# Mutating a nanobody against a Bacillota cytoplasmic protein

The target is a cytoplasmic protein from Bacillota, or possibly one domain of it, and the binder is a 121-residue nanobody.

Target sequence: MEKDTLTLLPNGSVIRLKEGTKKLVIYGRKQMLMTEPPRQFDYIGCLYPEGYINPDYTYVFNHEDIEEIIFRGYVDEEEEAFAGNLNE

Starting nanobody: QVQLQESGGGLVQAGGSLRLSCAASGRVSYNIAMGWYRQAPGKERELVATILILGYKEYADSVRGRFTIARDNAKNTVYLQMNSLNPEDTAVYYCNARELDLNEVTRIHYWGQGTQVTVSS

Backbone model:
């Protein structure tokens, strides 16, 4: 299971994390924090329903941090191709 | 629930360098921004440098090009390298950390006790 490629939620998905009650909208996948050393996260989200405000109102997290998937975002062939490239 | 411990302050001659460190302990997540503020006597506390969760760095205009902020996640520590110091940099320097509370949707700030930096001419 953990060795398999994870199919990440599409952008636009609305979720809630185990650590909070505020809903987030996923707007990026495979995000790299430019720390030393750099750290990669499955997702970055902004606040639901507010949307993106500024970098202080964003949150990075991994798939295992999600408590509830409220809405899965739009998927078409473009998203499938893009998501396939994230796993490469 | 984040505790901050500053170190590295002191007395230095103009033109000199100093490196401040701030170690964070407690519940330190990657979703925490960290930085440095300073307060000179009779002045308001002002931003010096901050590093956001995505690694974007911001500097006050007065220190840009002279100060560098860096974060070491393995040690939960943020550093401020201060070069080309001048007497106007004399102040108490405070470590700051802030995080987004996903229940009340507010920013929670944590502050260290401050470390004195004195730059003599």
């Amino acid at each position: 299971m953990e060795k398999d490629t994870l199919t990440l939620l599409p952008n636009g998905s609305v979720i809630r994390l185990k650590e909070g009650t505020k809903k987030l909208v996923i707007y990026g996948r495979k995000q790299m924090l430019m720390t030393e050393p750099p750290r990669q996260f499955d997702y970055i989200g902004c606040l639901y329903p507010e949307g993106y405000i500024n970098p202080d109102y964003t949150y990075v997290f991994n798939h295992e941090d999600i408590e509830e998937i409220i809405f899965r975002g739009y998927v078409d062939e473009e998203e499938e191709a893009f998501a396939g490239n994230l796993n490469e | 629930q984040v505790q901050l411990q500053e170190s590295g302050g002191g007395l230095v001659q103009a033109g000199g360098s100093l490196r401040l460190s701030c170690a964070a302990s407690g519940r330190v997540s990657y979703n925490i921004a960290m930085g440095w503020y300073r307060q000179a006597p009779g002045k308001e506390r002002e931003l010096v440098a901050t590093i956001l969760i995505l690694g974007y760095k911001e500097y006050a205009d007065s220190v840009r090009g002279r100060f560098t902020i860096a974060r070491d996640n393995a040690k939960n520590t943020v550093y401020l390298q201060m070069n080309s110091l001048n007497p106007e940099d004399t102040a108490v320097y405070y470590c700051n950390a802030r995080e987004l509370d996903l229940n009340e949707v507010t920013r929670i700030h944590y502050w260290g006790q401050g470390t004195q930096v004195t730059v003599s001419s």

The site combines strands and loops. The target's strands supply hydrophobic side chains, including L24, L33, F41, L47, Y59 and V60, while its loops add E19 to K22, M34 to E36 and P55 to T58. Residues are numbered sequentially along each chain, with no antibody numbering scheme.

All structures here are computed, as is every verdict on whether binding rises, falls or holds; nothing has been measured. Each variant mutates the baseline, meaning the best nanobody so far, and is compared with it.

## 1. N31D

In the nanobody's CDR1, N31 lies against target Y59 and hydrogen-bonds to the backbone of target V60. The N31D variant looks like a worse binder than the baseline in the prediction, and it finds no reliable pose. Aspartate keeps the shape but adds a charge and cannot donate a hydrogen bond, so the amide may be what this spot needs.

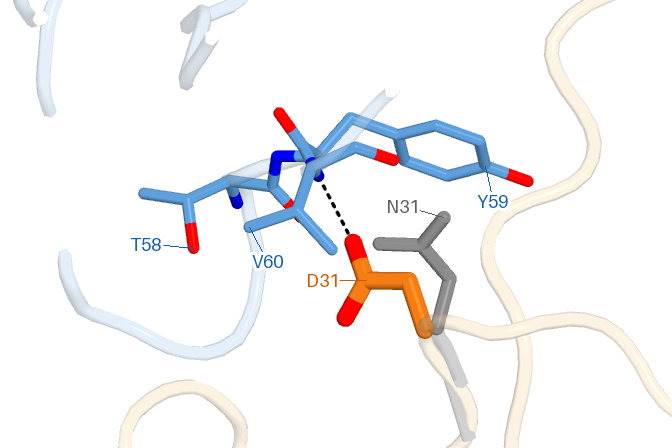
N31D near target T58, Y59 and V60, with the old side chain in gray, the new one in orange and target residues in blue. Here and below, any dashes link polar atoms that lie close in one sampled model; the text follows the consensus of the predictions, so the two can differ.

## 2. L100K

L100, in CDR3, rests on target Y57. The binder bearing L100K is predicted to engage the target far less tightly than the baseline does. Its placement is uncertain, but a flexible, charged side chain is plausibly a poor substitute for leucine against an aromatic ring.

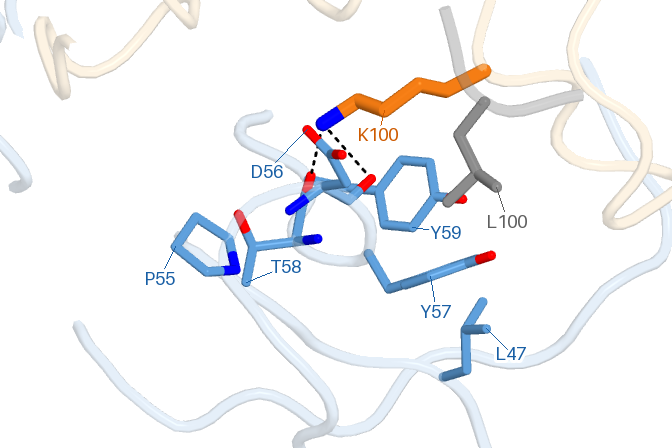
L100K with target L47 and P55 to Y59.

## 3. N31Y/R107K

N31 makes its backbone hydrogen bond to the target, while R107 in CDR3 lies along target D56 and Y57 and forms a salt bridge with D56. Under N31Y/R107K, predicted binding is much worse, and the complex cannot be modelled with confidence. Loss of the N31 amide could contribute again, though the two mutations cannot be separated.

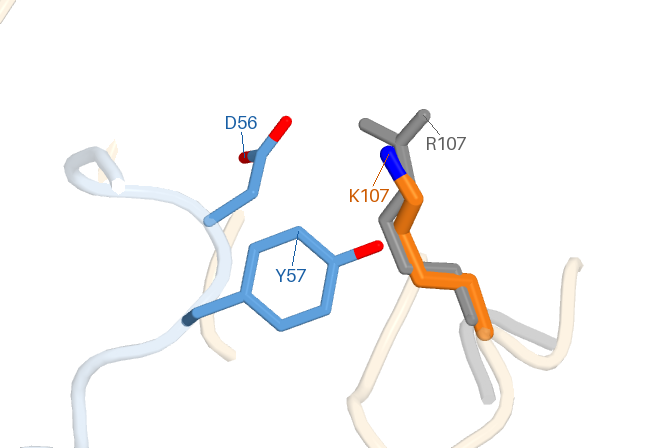
R107K beside target D56 and Y57.

## 4. R98A/L100Y

CDR3's R98 also forms a salt bridge with target D56, and L100 contacts target Y57. Computationally, R98A/L100Y looks like a worse binder than the baseline. No dependable pose emerges, and either the missing charge or the bulkier ring could be responsible.

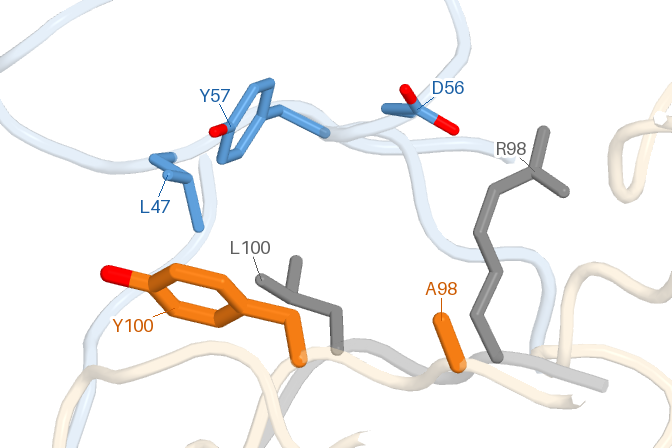
R98A and L100Y with target L47, D56 and Y57.

## 5. R107L

Here R107 changes alone, giving up its salt bridge while R98, the other partner of target D56, stays. The binder bearing R107L is predicted to engage the target far more tightly, and it becomes the baseline.

Leucine still covers target D56 and Y57, and R98 now nestles against D56 as well as pairing with its charge. Nanobody Y30 loses a hydrogen bond to target R39. My reading is that one arginine satisfies D56, leaving position 107 more useful as a compact nonpolar cover for Y57.

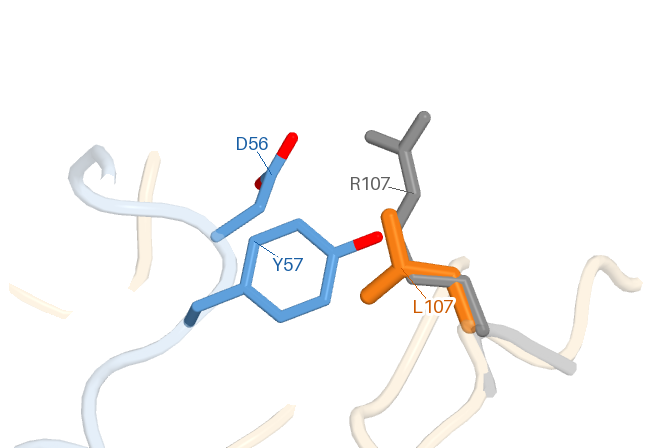
R107L beside target D56 and Y57.

## 6. L100N/L102W

L100 now touches target Y57 and Y59. Nearby in CDR3, L102 sits among target K22, L24 and Y59, and its backbone hydrogen-bonds to that of target T21 and K22. Under L100N/L102W, predicted binding is far worse, with no trustworthy pose. Asparagine may be too polar or tryptophan too large for this hydrophobic patch.

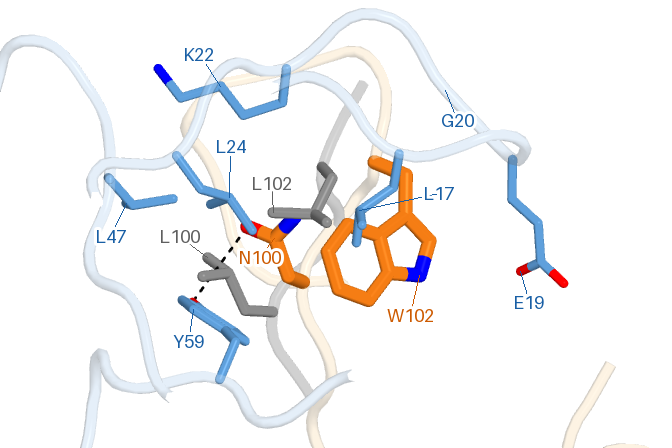
L100N and L102W with target residues including K22, L24, L47 and Y59.

## 7. L100M

This mutation keeps a hydrophobic residue where L100 meets target Y57 and Y59. In the model, L100M looks like a far worse binder than the baseline.

Methionine retains both tyrosines and reaches target L47, but nanobody L102 loses target L24 and its backbone bond to T21. Framework N73 also loses a backbone bond to target E36. The longer, unbranched chain seems to unsettle the surrounding fit, suggesting that leucine's shape matters as well as its hydrophobicity.

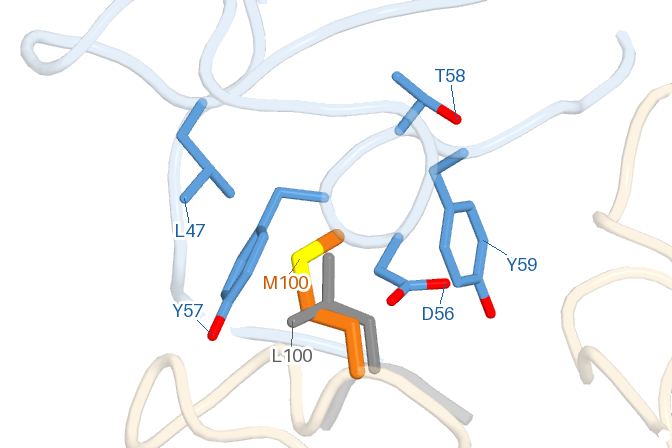
L100M with target L47 and D56 to Y59.

## 8. Y30G/L102F

Y30, in CDR1, leans on target R39 and F41, and L102 contacts target K22, L24 and Y59. The binder bearing Y30G/L102F is expected to engage the target far less tightly than the baseline does, and its pose is unresolved. A second aromatic at 102 has now accompanied a large drop, which hints at limited room, but a flexible glycine at 30 could also be at fault.

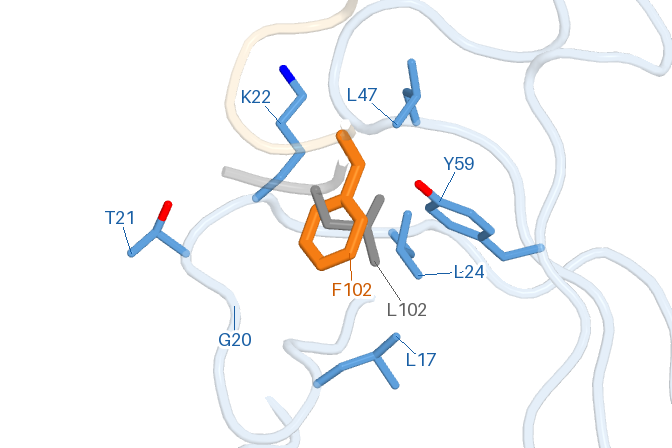
L102F among target residues including T21, K22, L24 and Y59.

## 9. N31V/L52V

N31 touches target Y59 and V60 and bonds to the V60 backbone, while L52 in CDR2 rests on target P55. Under N31V/L52V, computed binding is much worse, and no convincing arrangement is found. Valine cannot make the side-chain hydrogen bond at 31 and has less reach at 52; either might matter.

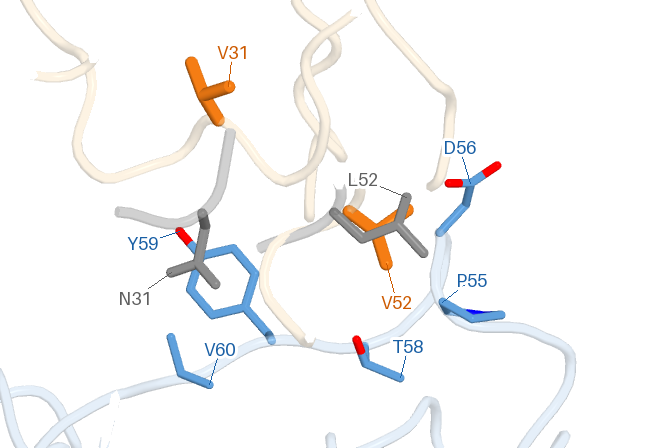
N31V and L52V with target P55, D56 and T58 to V60.

## 10. V105K

V105, in CDR3, sits against target K22 and L47. The V105K variant looks like a worse binder than the baseline in the prediction.

Lysine keeps both contacts and adds a salt bridge to target E50, and nanobody L100 reaches target L47. However, L102 loses its backbone bond to target T21, and N73 its hydrogen bonds to target T35 and E36. These losses may outweigh an exposed ion pair.

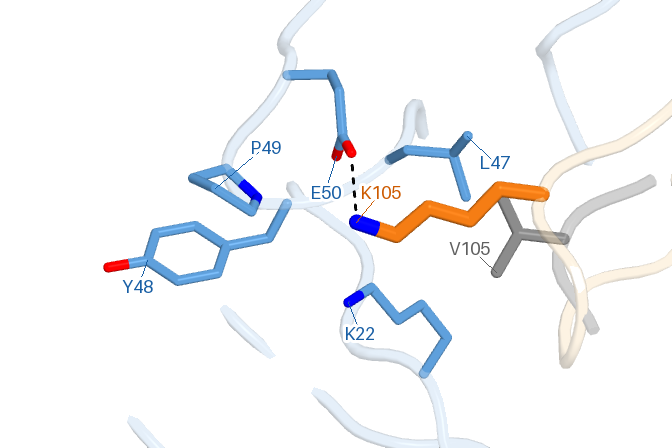
V105K with target K22 and L47 to E50.

## 11. L52Y

L52 has only target P55 as a partner. The binder bearing L52Y is predicted to engage the target more tightly, and the mutation joins R107L in the baseline.

Tyrosine spans target P55 and D56, and nanobody Y30 picks up target L33. Aromatic rings sit well against proline, and the broader side chain probably covers this loop more fully.

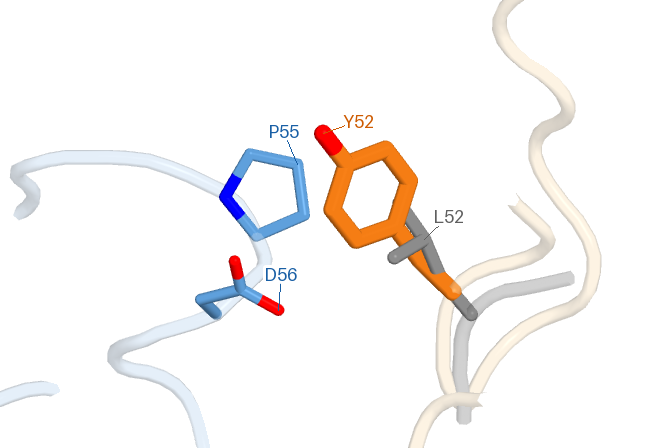
L52Y beside target P55 and D56.

## 12. L107V

L107 covers target D56 and Y57. Under L107V, predicted binding is essentially unaffected, so leucine stays. Valine makes the same contacts, suggesting that a modest aliphatic side chain is enough here.

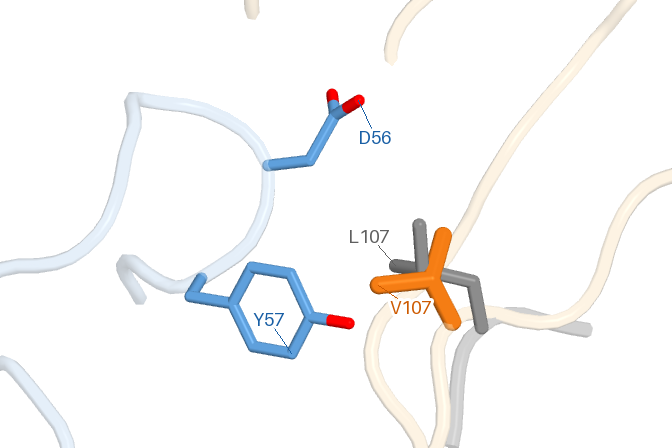
L107V beside target D56 and Y57.

## 13. Y30P/V105T

Y30 contacts target L33, R39 and F41 and hydrogen-bonds to R39; V105 touches target K22 and L47. In the model, Y30P/V105T looks like neither a better nor a worse binder, and it is not carried forward.

Threonine, close to valine in shape, keeps both partners, while proline keeps only target F41. Tyrosine's other contacts may be dispensable, unless proline's rigidity or the threonine compensates.

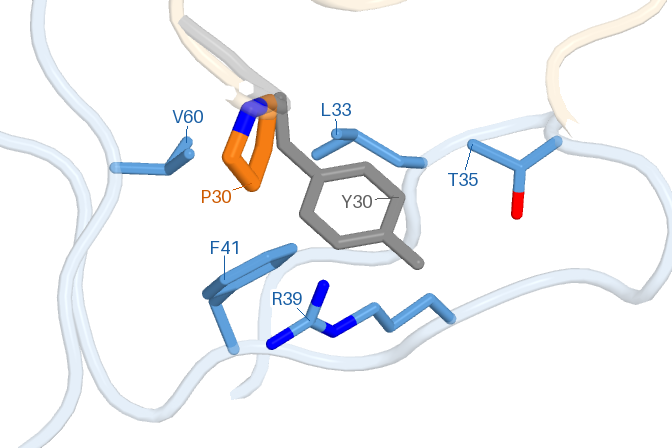
Y30P with target L33, T35, R39, F41 and V60.

## 14. Y30M/N31L

These CDR1 neighbours reach different parts of the target: Y30 meets L33, R39 and F41, and N31 meets Y59 and the V60 backbone. The binder bearing Y30M/N31L is predicted to engage the target far less tightly than the baseline does.

The pose shifts. Methionine only grazes target E19 and Y59, leucine has no lasting partner, and nanobody I32 and I53 settle against target D56 and L33, respectively. This fits N31 holding CDR1 in register, although the methionine may contribute to the shift.

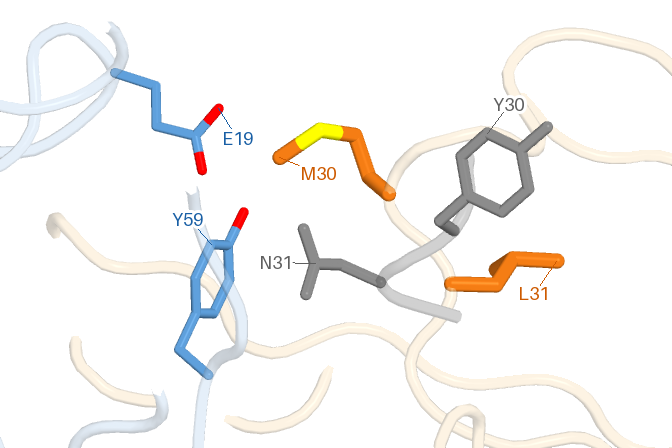
Y30M and N31L with target E19 and Y59, the old binder laid onto the new pose.

## 15. A33N/I53K

A33 in CDR1 just brushes target D56, and I53 in CDR2 has only glancing contact with target L33, T58, Y59 and V60. Under A33N/I53K, predicted binding is better, and both mutations enter the baseline.

N33 hydrogen-bonds to target D56. K53 bonds to the side chain and backbone of target T58 and lies against V60. Both seem to turn loose contacts into specific polar ones, but their shares of the gain are unknown.

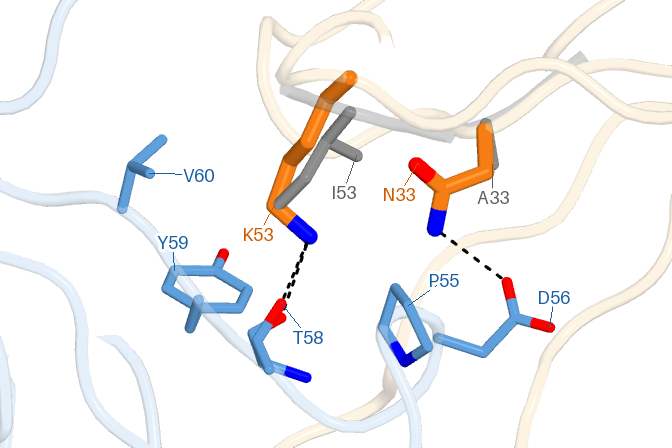
A33N and I53K with target P55, D56 and T58 to V60.

## 16. Y30R/Y52T

Y30 sits on target L33, R39 and F41, and Y52 covers target P55 and D56. Computationally, Y30R/Y52T looks like a worse binder than the baseline.

Arginine keeps target F41, reaches V60 and forms a salt bridge with D65, but leaves L33 and R39. Threonine touches only P55. Elsewhere, nanobody N33 gains a bond to the P55 backbone and L102 loses target L24. Reduced coverage at 52 would fit the earlier gain from tyrosine, though this pair does not isolate it.

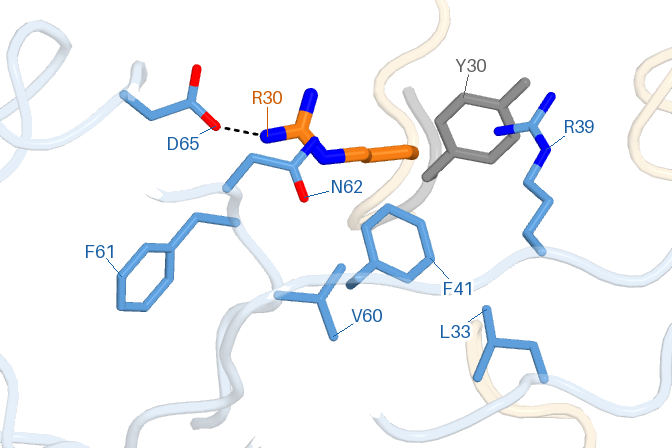
Y30R with target residues including R39, F41, V60 and D65.

## 17. V105K

V105 still touches target K22 and L47, in a baseline that now includes Y52, N33 and K53. This time the binder bearing V105K is predicted to engage the target about as tightly as the baseline does, and valine stays.

Lysine again pairs with target E50 and also bonds to the Y48 backbone, while nanobody L100 and L102 gain target L47 and L17, respectively. No hydrogen bonds are lost, which may explain the milder result. In neither background does the salt bridge bring a net predicted gain.

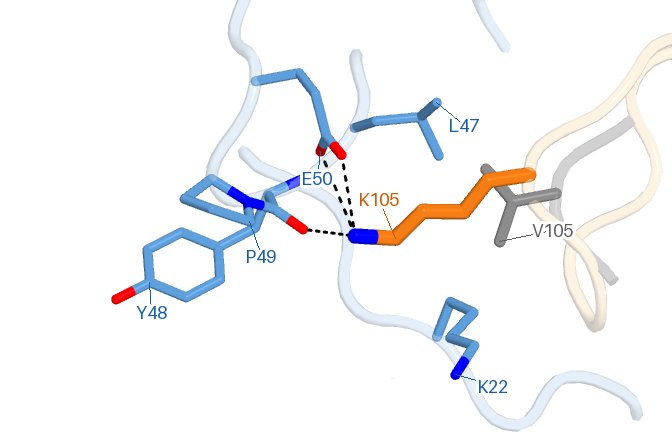
V105K with target K22 and L47 to E50.

## 18. V28I/K57I

Neither V28 in CDR1 nor K57 in CDR2 makes a persistent contact with the target. Under V28I/K57I, computed binding is about the same, and the baseline is kept. Both isoleucines also stay clear of the target, which probably accounts for the indifference.

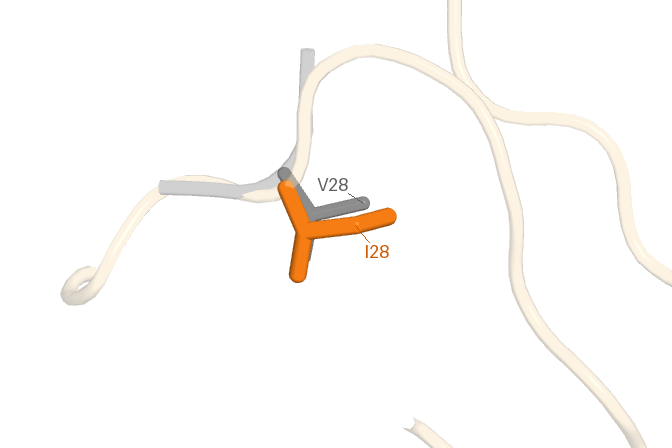
V28I, with no target residue close enough to be drawn.

## 19. N103H

N103, in CDR3, hydrogen-bonds to the side chain and backbone of target T21. In the prediction, N103H looks like neither a better nor a worse binder, so asparagine remains.

Histidine bonds instead to the backbone of target E19 and rests on G20, while nanobody L102 gains side-chain contact with target K22. One polar hold on this loop appears to replace another.

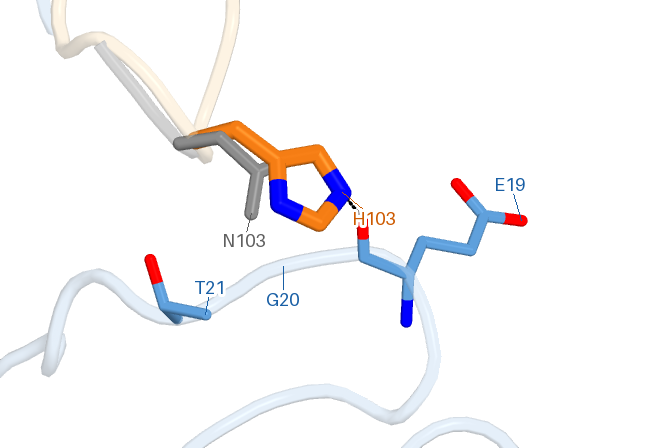
N103H beside target E19, G20 and T21.

## What this target wants from a binder

The best design carries A33N/L52Y/I53K/R107L. It is predicted to bind far better than the starting nanobody, with a confidently modelled interface.

Final nanobody: QVQLQESGGGLVQAGGSLRLSCAASGRVSYNINMGWYRQAPGKERELVATIYKLGYKEYADSVRGRFTIARDNAKNTVYLQMNSLNPEDTAVYYCNARELDLNEVTLIHYWGQGTQVTVSS

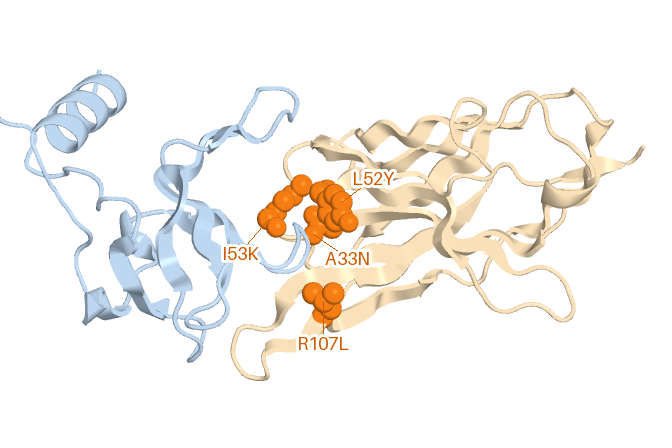
The final complex, with the target in pale blue, the binder in pale orange and the side chains that differ from the start as orange spheres.

The predictions favor close coverage of the target's P55 to V60 stretch. On the nanobody, that means a small aliphatic residue at 107 over Y57, tyrosine at 52 over P55 and D56, and R98 retained as the charged partner of D56. N33 and K53, tested only together, add hydrogen bonds to target D56 and T58.

They also favor keeping the nanobody's N31 on the target's V60 backbone, L100 on Y57 and Y59, and L102 against L24 and Y59 with its backbone bonds to T21 and K22. Every variant altering one of these three fares worse, although only 31 and 100 are tested singly. There is more latitude at 103 and 105, some at 30, and apparently plenty at 28 and 57.

The changes to avoid, on this computed evidence, are removing the amide at 31, replacing leucine at 100 even with methionine, putting aromatics at 102 and, more tentatively, shrinking 52. Extra salt bridges to target E50 or D65 come with no predicted improvement, while the largest gain comes from trading one away for a nonpolar contact.